# Minibinder substitutions against a Bacteroidota TPR protein

The target was a tetratricopeptide TPR_1 repeat-containing protein from Bacteroidota.

Target sequence: MNRLEKLHEFLNAEPNDPFLKYALATEYLRINNHQEALKFYLDLVKNHEDYVGTYYHLGKLYEALGEKEKALATYEKGIDVARKIKDQHALSELLGVYNNLQDELYD

Starting binder: SEEEEEEEEEIDEIFGEAIEEIMKAAKKFLESDDPDIEKIEKELNKLLKKKFKQVKGLDPDAVKEFKSEMTDLTKYQIKVLKKSQ

Predicted structure:
Amino acid sequence: MNRLEKLHEFLNAEPNDPFLKYALATEYLRINNHQEALKFYLDLVKNHEDYVGTYYHLGKLYEALGEKEKALATYEKGIDVARKIKDQHALSELLGVYNNLQDELYD
Amino acid sequence: SEEEEEEEEEIDEIFGEAIEEIMKAAKKFLESDDPDIEKIEKELNKLLKKKFKQVKGLDPDAVKEFKSEMTDLTKYQIKVLKKSQ
């Protein structure tokens, strides 16, 4: 049984588990199914917004899809969350990717 | 090759086992009357090291990808559990 089948079976049993949603997004990204990865990352943002790790990966996915304005907005939201929960490591990481992308767009 | 495909399938089984073990440990922690965040963090990191040992010597590319994904997922779960306190 492949990883996606196993993860979906687990999610069916625990449908509100943010870990499983994150695992599904990661696995879909690994196999280049960007649309399904996006679906689960967006679910995480909507339903589990305080898990700051989501915003880095979702922002990177938007960059890969050419959606750079959405990537900036995603990083900015992650910065707000990181400040709220006082996660300095996440804040530093998100500021880095935000500033780099902003410089690329608005030289 | 057929050998690389069999090793990838073995890694997929170990992946599923790891996910199930992480979920069970997290559920036990969240349902506990006296949850111990340091204990669950050590337990999950120990589980990760155990899974790395189980895949040792299998297809190198598949092992590298497995390790990266499992590290990310385990760190994510530890963060979630810490914030639940």

All structures and binding outcomes described here were computed by a model rather than measured.

## Around target R3 and L7

The first mutant, F15Q+L73W, was predicted to be very harmful relative to the starting binder, which remained the working design. F15, on binder helix 1, had rested against target R3 and L7, while L73, on helix 3, had sat among target F19, Y22 and A23. The mutant could not be placed reliably on the target. Glutamine may have been too polar or tryptophan too bulky, but the pairing left the cause open.

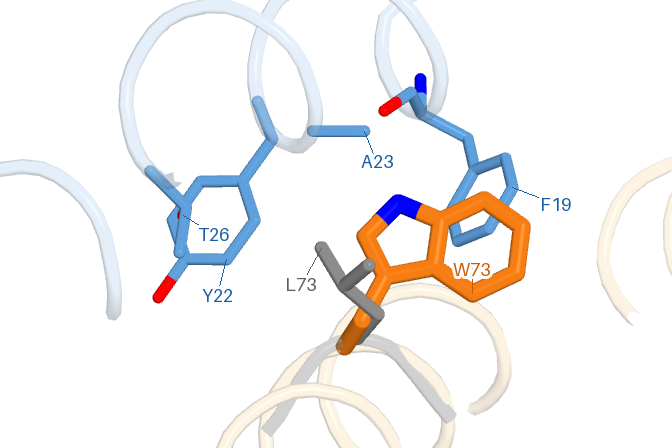
L73W near target F19, Y22, A23 and T26, with the mutant laid onto the earlier pose, the old side chain in gray, the new one in orange and target residues in blue. Throughout, dashed lines are the polar contacts of just the one model drawn; only those that persist from model to model count as bonds in the text.

D12S, on helix 1, was expected to hurt badly. The aspartate had lain against target R3 and formed a salt bridge with it. Serine instead hydrogen-bonded to the backbone of target M1 and touched N2. These contacts from a short, neutral side chain were apparently a poor exchange for a negative charge beside the arginine.

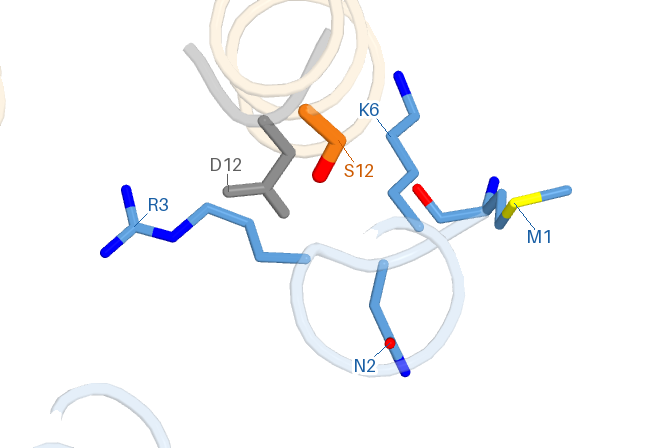
D12S with target M1, N2, R3 and K6.

F15D+F66Y was predicted to be strongly harmful. It put a charged side chain where binder F15 had met target R3 and L7, and added a hydroxyl to F66, a helix 3 residue that only grazed R3. No dependable bound arrangement emerged. Aspartate can pair with arginine, but it offers a leucine little nonpolar surface, which may have contributed.

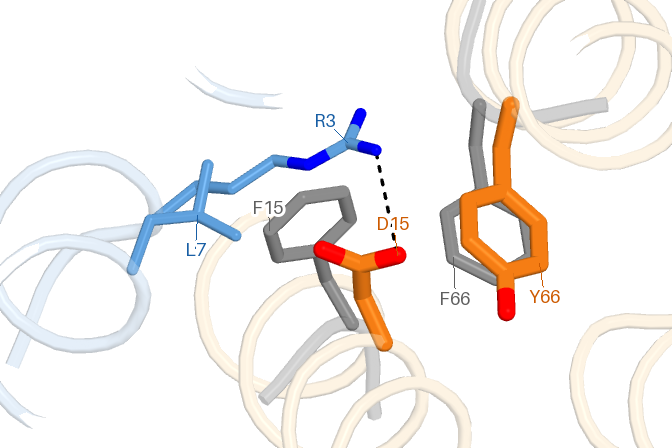
F15D+F66Y with target R3 and L7.

For F15D+I22W, the prediction was again one of severe harm. Besides removing the ring beside target R3 and L7, it enlarged binder I22, which had leaned on target F19 from helix 1. Its position on the target was uncertain. A change at F15 was common to three poor mutants, although each had a second substitution that could share the blame.

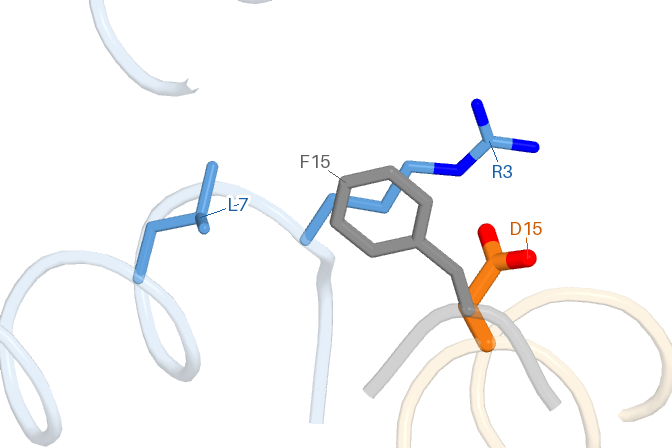
F15D beside target R3 and L7, with the mutant superimposed on the earlier pose.

I11Y was expected to hurt greatly. Binder I11, on helix 1, had only brushed target R3, and the tyrosine mutant had no reliable placement. So marginal a contact did not explain so large an effect.

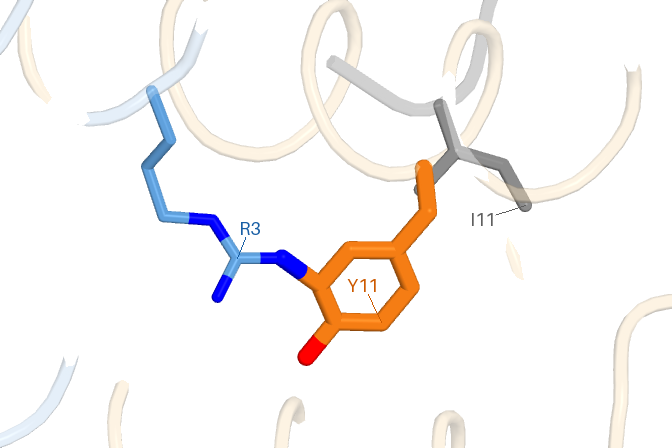
I11Y next to target R3.

## Between target R3 and E27

E69H, on helix 3, was predicted to be helpful and became the working design. The glutamate had made a salt bridge with target R3 and touched T26, but it also lay close to the like charge of target E27. Histidine hydrogen-bonded to R3 and T26 and rested against E27. Being polar and mostly uncharged, it probably relieved the repulsion while still engaging its neighbors. Elsewhere, binder E65 picked up a salt bridge with target R3, binder D12 reached target N2, and binder K83 met target Y51.

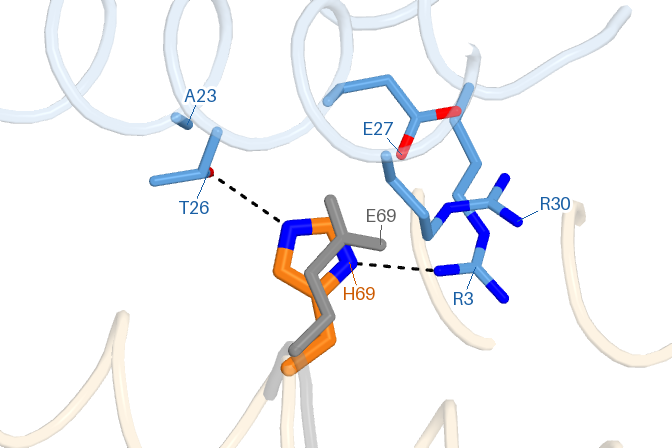
E69H among target R3, A23, T26, E27 and R30.

## The target's N terminus and the Y22–Y51 patch

D12S+E13D was expected to hurt relative to the new working design. Serine at binder position 12 again gave up the salt bridge with target R3, keeping the N2 contact and hydrogen-bonding to the backbone of M1 and R3. Next to it on helix 1, the shorter aspartate preserved the salt bridge that E13 had made with target K6. The missing charge at position 12 was therefore the likelier cause.

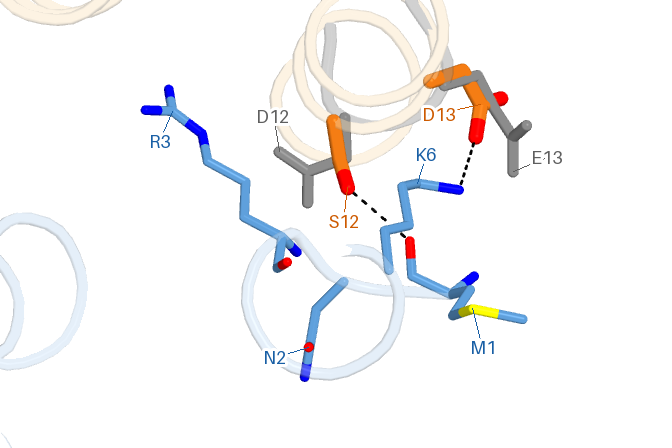
D12S+E13D with target M1, N2, R3 and K6.

I11Q+Y76L was predicted to be very harmful. Binder Y76, on helix 3, had nestled among the rings of target F19, Y22 and Y51, whereas I11 had scarcely reached target R3. The mutant could not be positioned with confidence. Leucine may have matched the aromatic patch less well than a flat ring, but position 11 had already proved sensitive in the predictions, so either substitution could have been responsible.

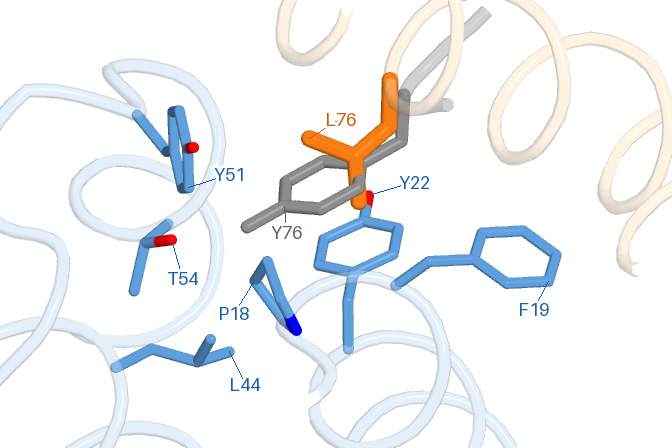
Y76L near target P18, F19, Y22, L44, Y51 and T54, with the mutant laid onto the earlier pose.

D12E+V80M was expected to hurt. Glutamate at binder position 12 kept the salt bridge with target R3 and added a hydrogen bond to its backbone, but no longer touched N2. On helix 3, methionine met target P18 and Y51 just as valine had, while nearby binder K83 lost its contact with Y51. Charge and nonpolar character were both conserved, which suggested that the extra length was unwelcome in at least one place.

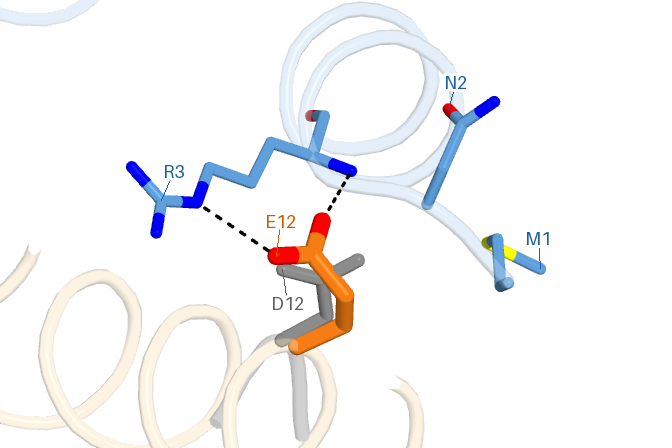
D12E with target M1, N2 and R3.

The prediction for E13D+Y76K was also harmful. Aspartate at binder position 13 still paired with target K6. Lysine at 76 touched target Y22 and G53 but left F19 and Y51, and binder K83 lost its contacts with target D50 and Y51, including a salt bridge to D50. A flexible, charged chain was plausibly a poor cover for the aromatic patch, though Y76K was not tested alone.

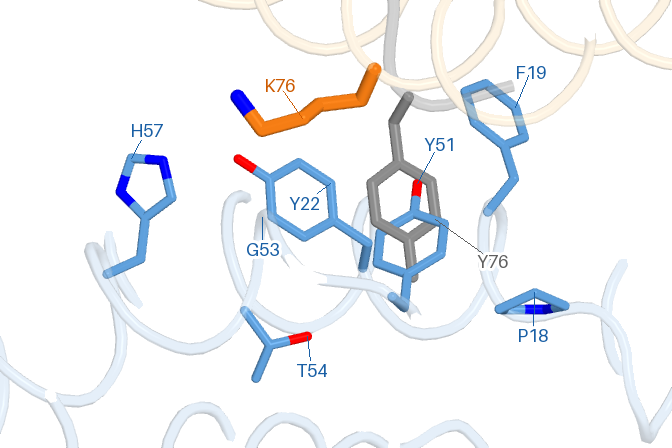
Y76K with target P18, F19, Y22, Y51, G53, T54 and H57.

## Helix 1 against target L7 and F10

F15V was predicted to be severely harmful. Valine kept the binder position facing target R3 and L7 nonpolar, yet no trustworthy complex resulted. This mutant isolated position 15 and suggested that hydrophobicity alone was insufficient there. The short, branched valine lacks the reach and broad face of phenylalanine, and it is also less at home in a helix.

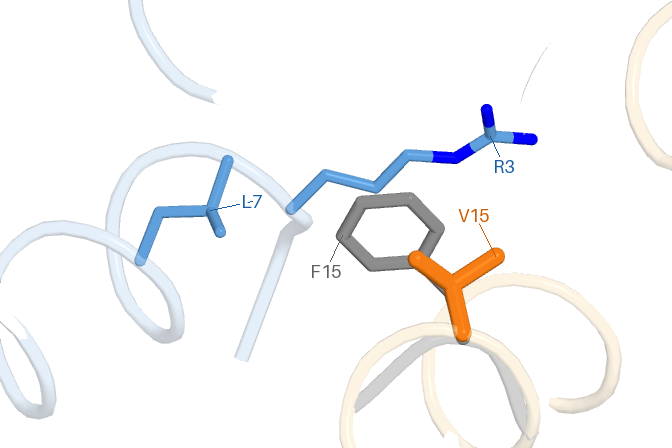
F15V beside target R3 and L7, with the mutant overlaid on the earlier pose.

E20V, further along helix 1, was expected to hurt a great deal. Valine lay against target F10 as glutamate had, and the only contact lost was a distant one, between binder K83 and target Y51. That hardly accounted for the outcome. One possibility was that glutamate could offer its methylene groups to the ring while keeping its charged tip in water.

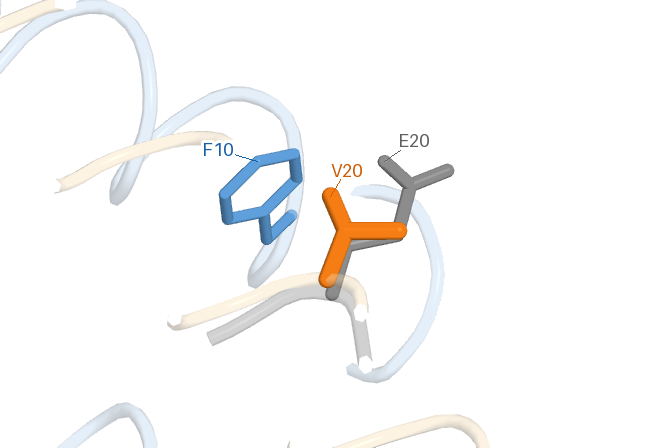
E20V beside target F10.

## Target D50 and R3, at opposite ends of the site

F15L+K83T was predicted to be highly harmful. Leucine replaced the binder ring beside target R3 and L7, while threonine removed the long, positive helix 3 side chain that had paired with target D50 and touched Y51. With no reliable placement for the mutant, the effects of losing the ring and losing the charge could not be separated.

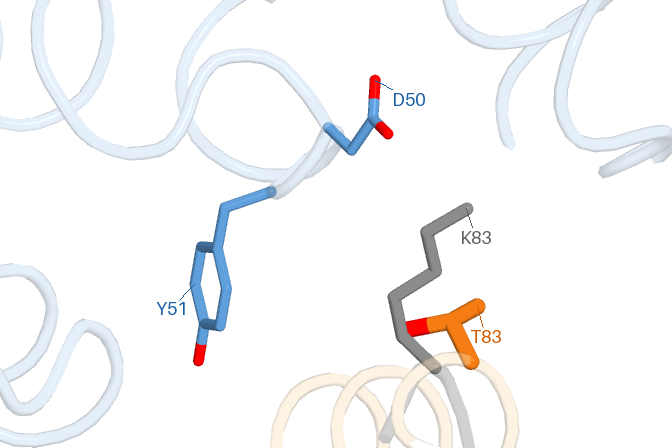
K83T with target D50 and Y51.

F66R was expected to hurt badly. Binder F66 had made only glancing contact with target R3, and the mutant's bound position was unresolved, so the contacts gave little explanation. Arginine might have been repelled by R3, or the phenylalanine might have helped hold the binder's own helices together.

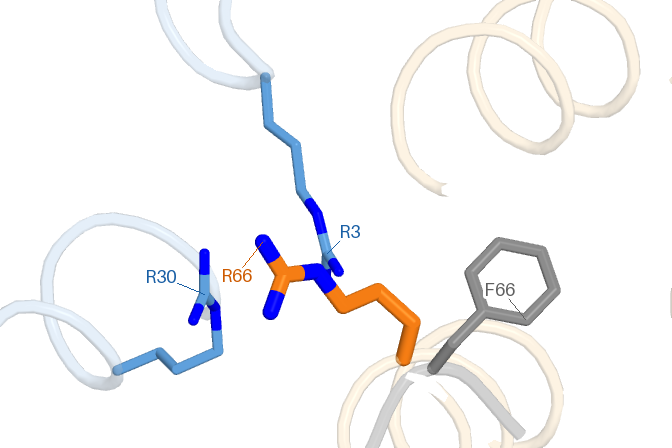
F66R near target R3 and R30, with the mutant superimposed on the earlier pose.

## Around target F10 and F19

G16I+Y76F was expected to help, and both substitutions joined E69H in the working design. Glycine on helix 1 had hardly reached target K6 and F10, whereas isoleucine settled against both, and against R3. Phenylalanine at binder position 76 kept the contacts with target F19, Y22 and Y51 and added P18.

The surrounding interface shifted too. Binder H69 gained packing against target T26, and binder D72 a hydrogen bond to target H57. Meanwhile binder D12 lost target N2, binder M23 lost target E14, and binder E13 gave up its salt bridge with target K6. Filling the space over a glycine, steadying helix 1 and presenting a less polar ring were all plausible benefits, but neither substitution was tested alone.

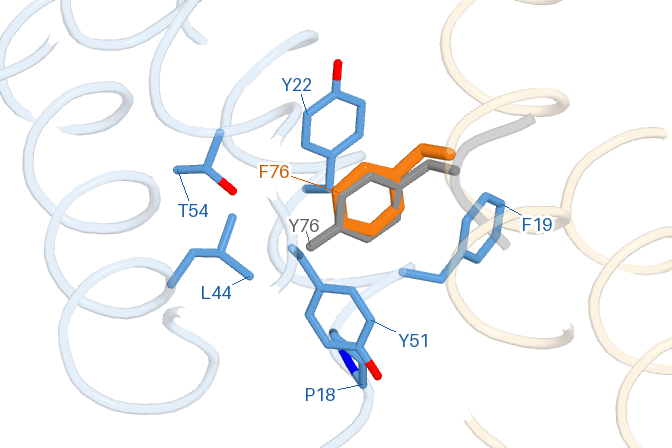
Y76F among target P18, F19, Y22, L44, Y51 and T54.

M23L was predicted to be harmless but no real improvement, so it was not carried forward. Leucine at this helix 1 position touched target F10, F19 and L20, as methionine had. This hydrophobic cluster seemed to accept either of two nonpolar side chains of similar size.

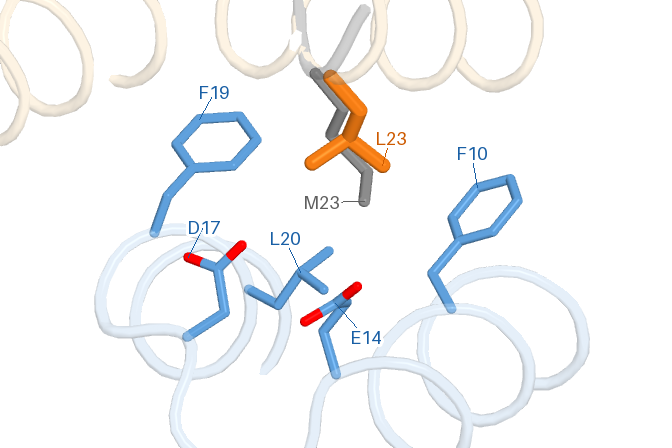
M23L with target F10, E14, D17, F19 and L20.

E20I was predicted to be very harmful. Isoleucine maintained the contact with target F10, but binder I16 lost target R3, binder D72 lost its hydrogen bond to target H57, and binder K83 lost its salt bridge with target D50. Such scattered losses suggested a shift in how the binder sat. Like valine, isoleucine is uncharged and branches next to the backbone, and either property might have mattered.

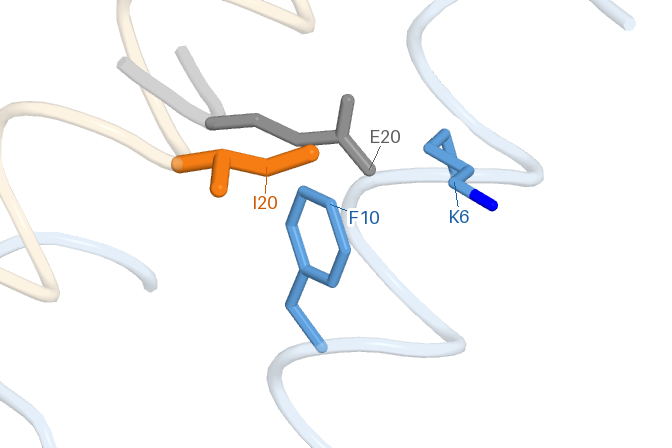
E20I with target K6 and F10.

## The whole interface

The best design overall carried G16I+E69H+Y76F. It was predicted to be a far better binder than the starting design, and its interface was modelled with confidence.

Final binder: SEEEEEEEEEIDEIFIEAIEEIMKAAKKFLESDDPDIEKIEKELNKLLKKKFKQVKGLDPDAVKEFKSHMTDLTKFQIKVLKKSQ

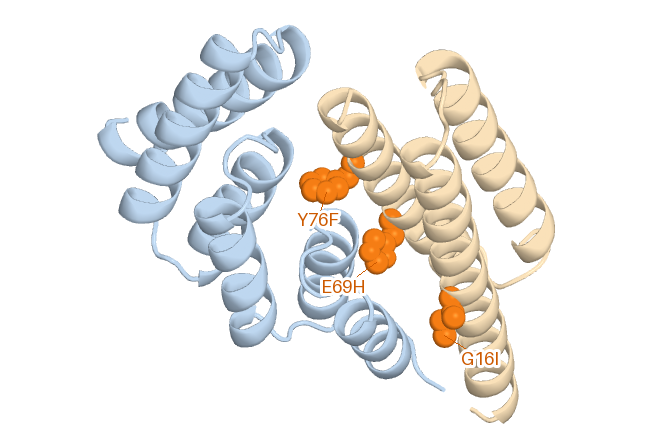
The final complex, with the target in pale blue, the binder in pale orange and the side chains changed by G16I+E69H+Y76F as orange spheres.

On binder helix 1, the predictions favored aspartate at 12 for target R3, phenylalanine at 15 for R3 and L7, and glutamate at 20 beside F10. Binder I16, I19, I22 and M23 supplied a nonpolar face toward target L7, F10 and F19, with leucine about as good at 23.

On helix 3, they favored histidine over glutamate at 69, near target E27, and an aromatic ring at 76, among target F19, Y22 and Y51. The benefit of F76 was seen only together with I16. Binder L73 and V80 added nonpolar packing, D72 hydrogen-bonded to target Y22 and H57, and binder E65, K79 and K83 paired with target R30, D87 and D50, respectively, though none of these was varied alone.

The predictions argued against serine at 12, a smaller residue at 15, and valine or isoleucine at 20. They also favored leaving binder I11 and F66 intact, despite how little those residues touched the target.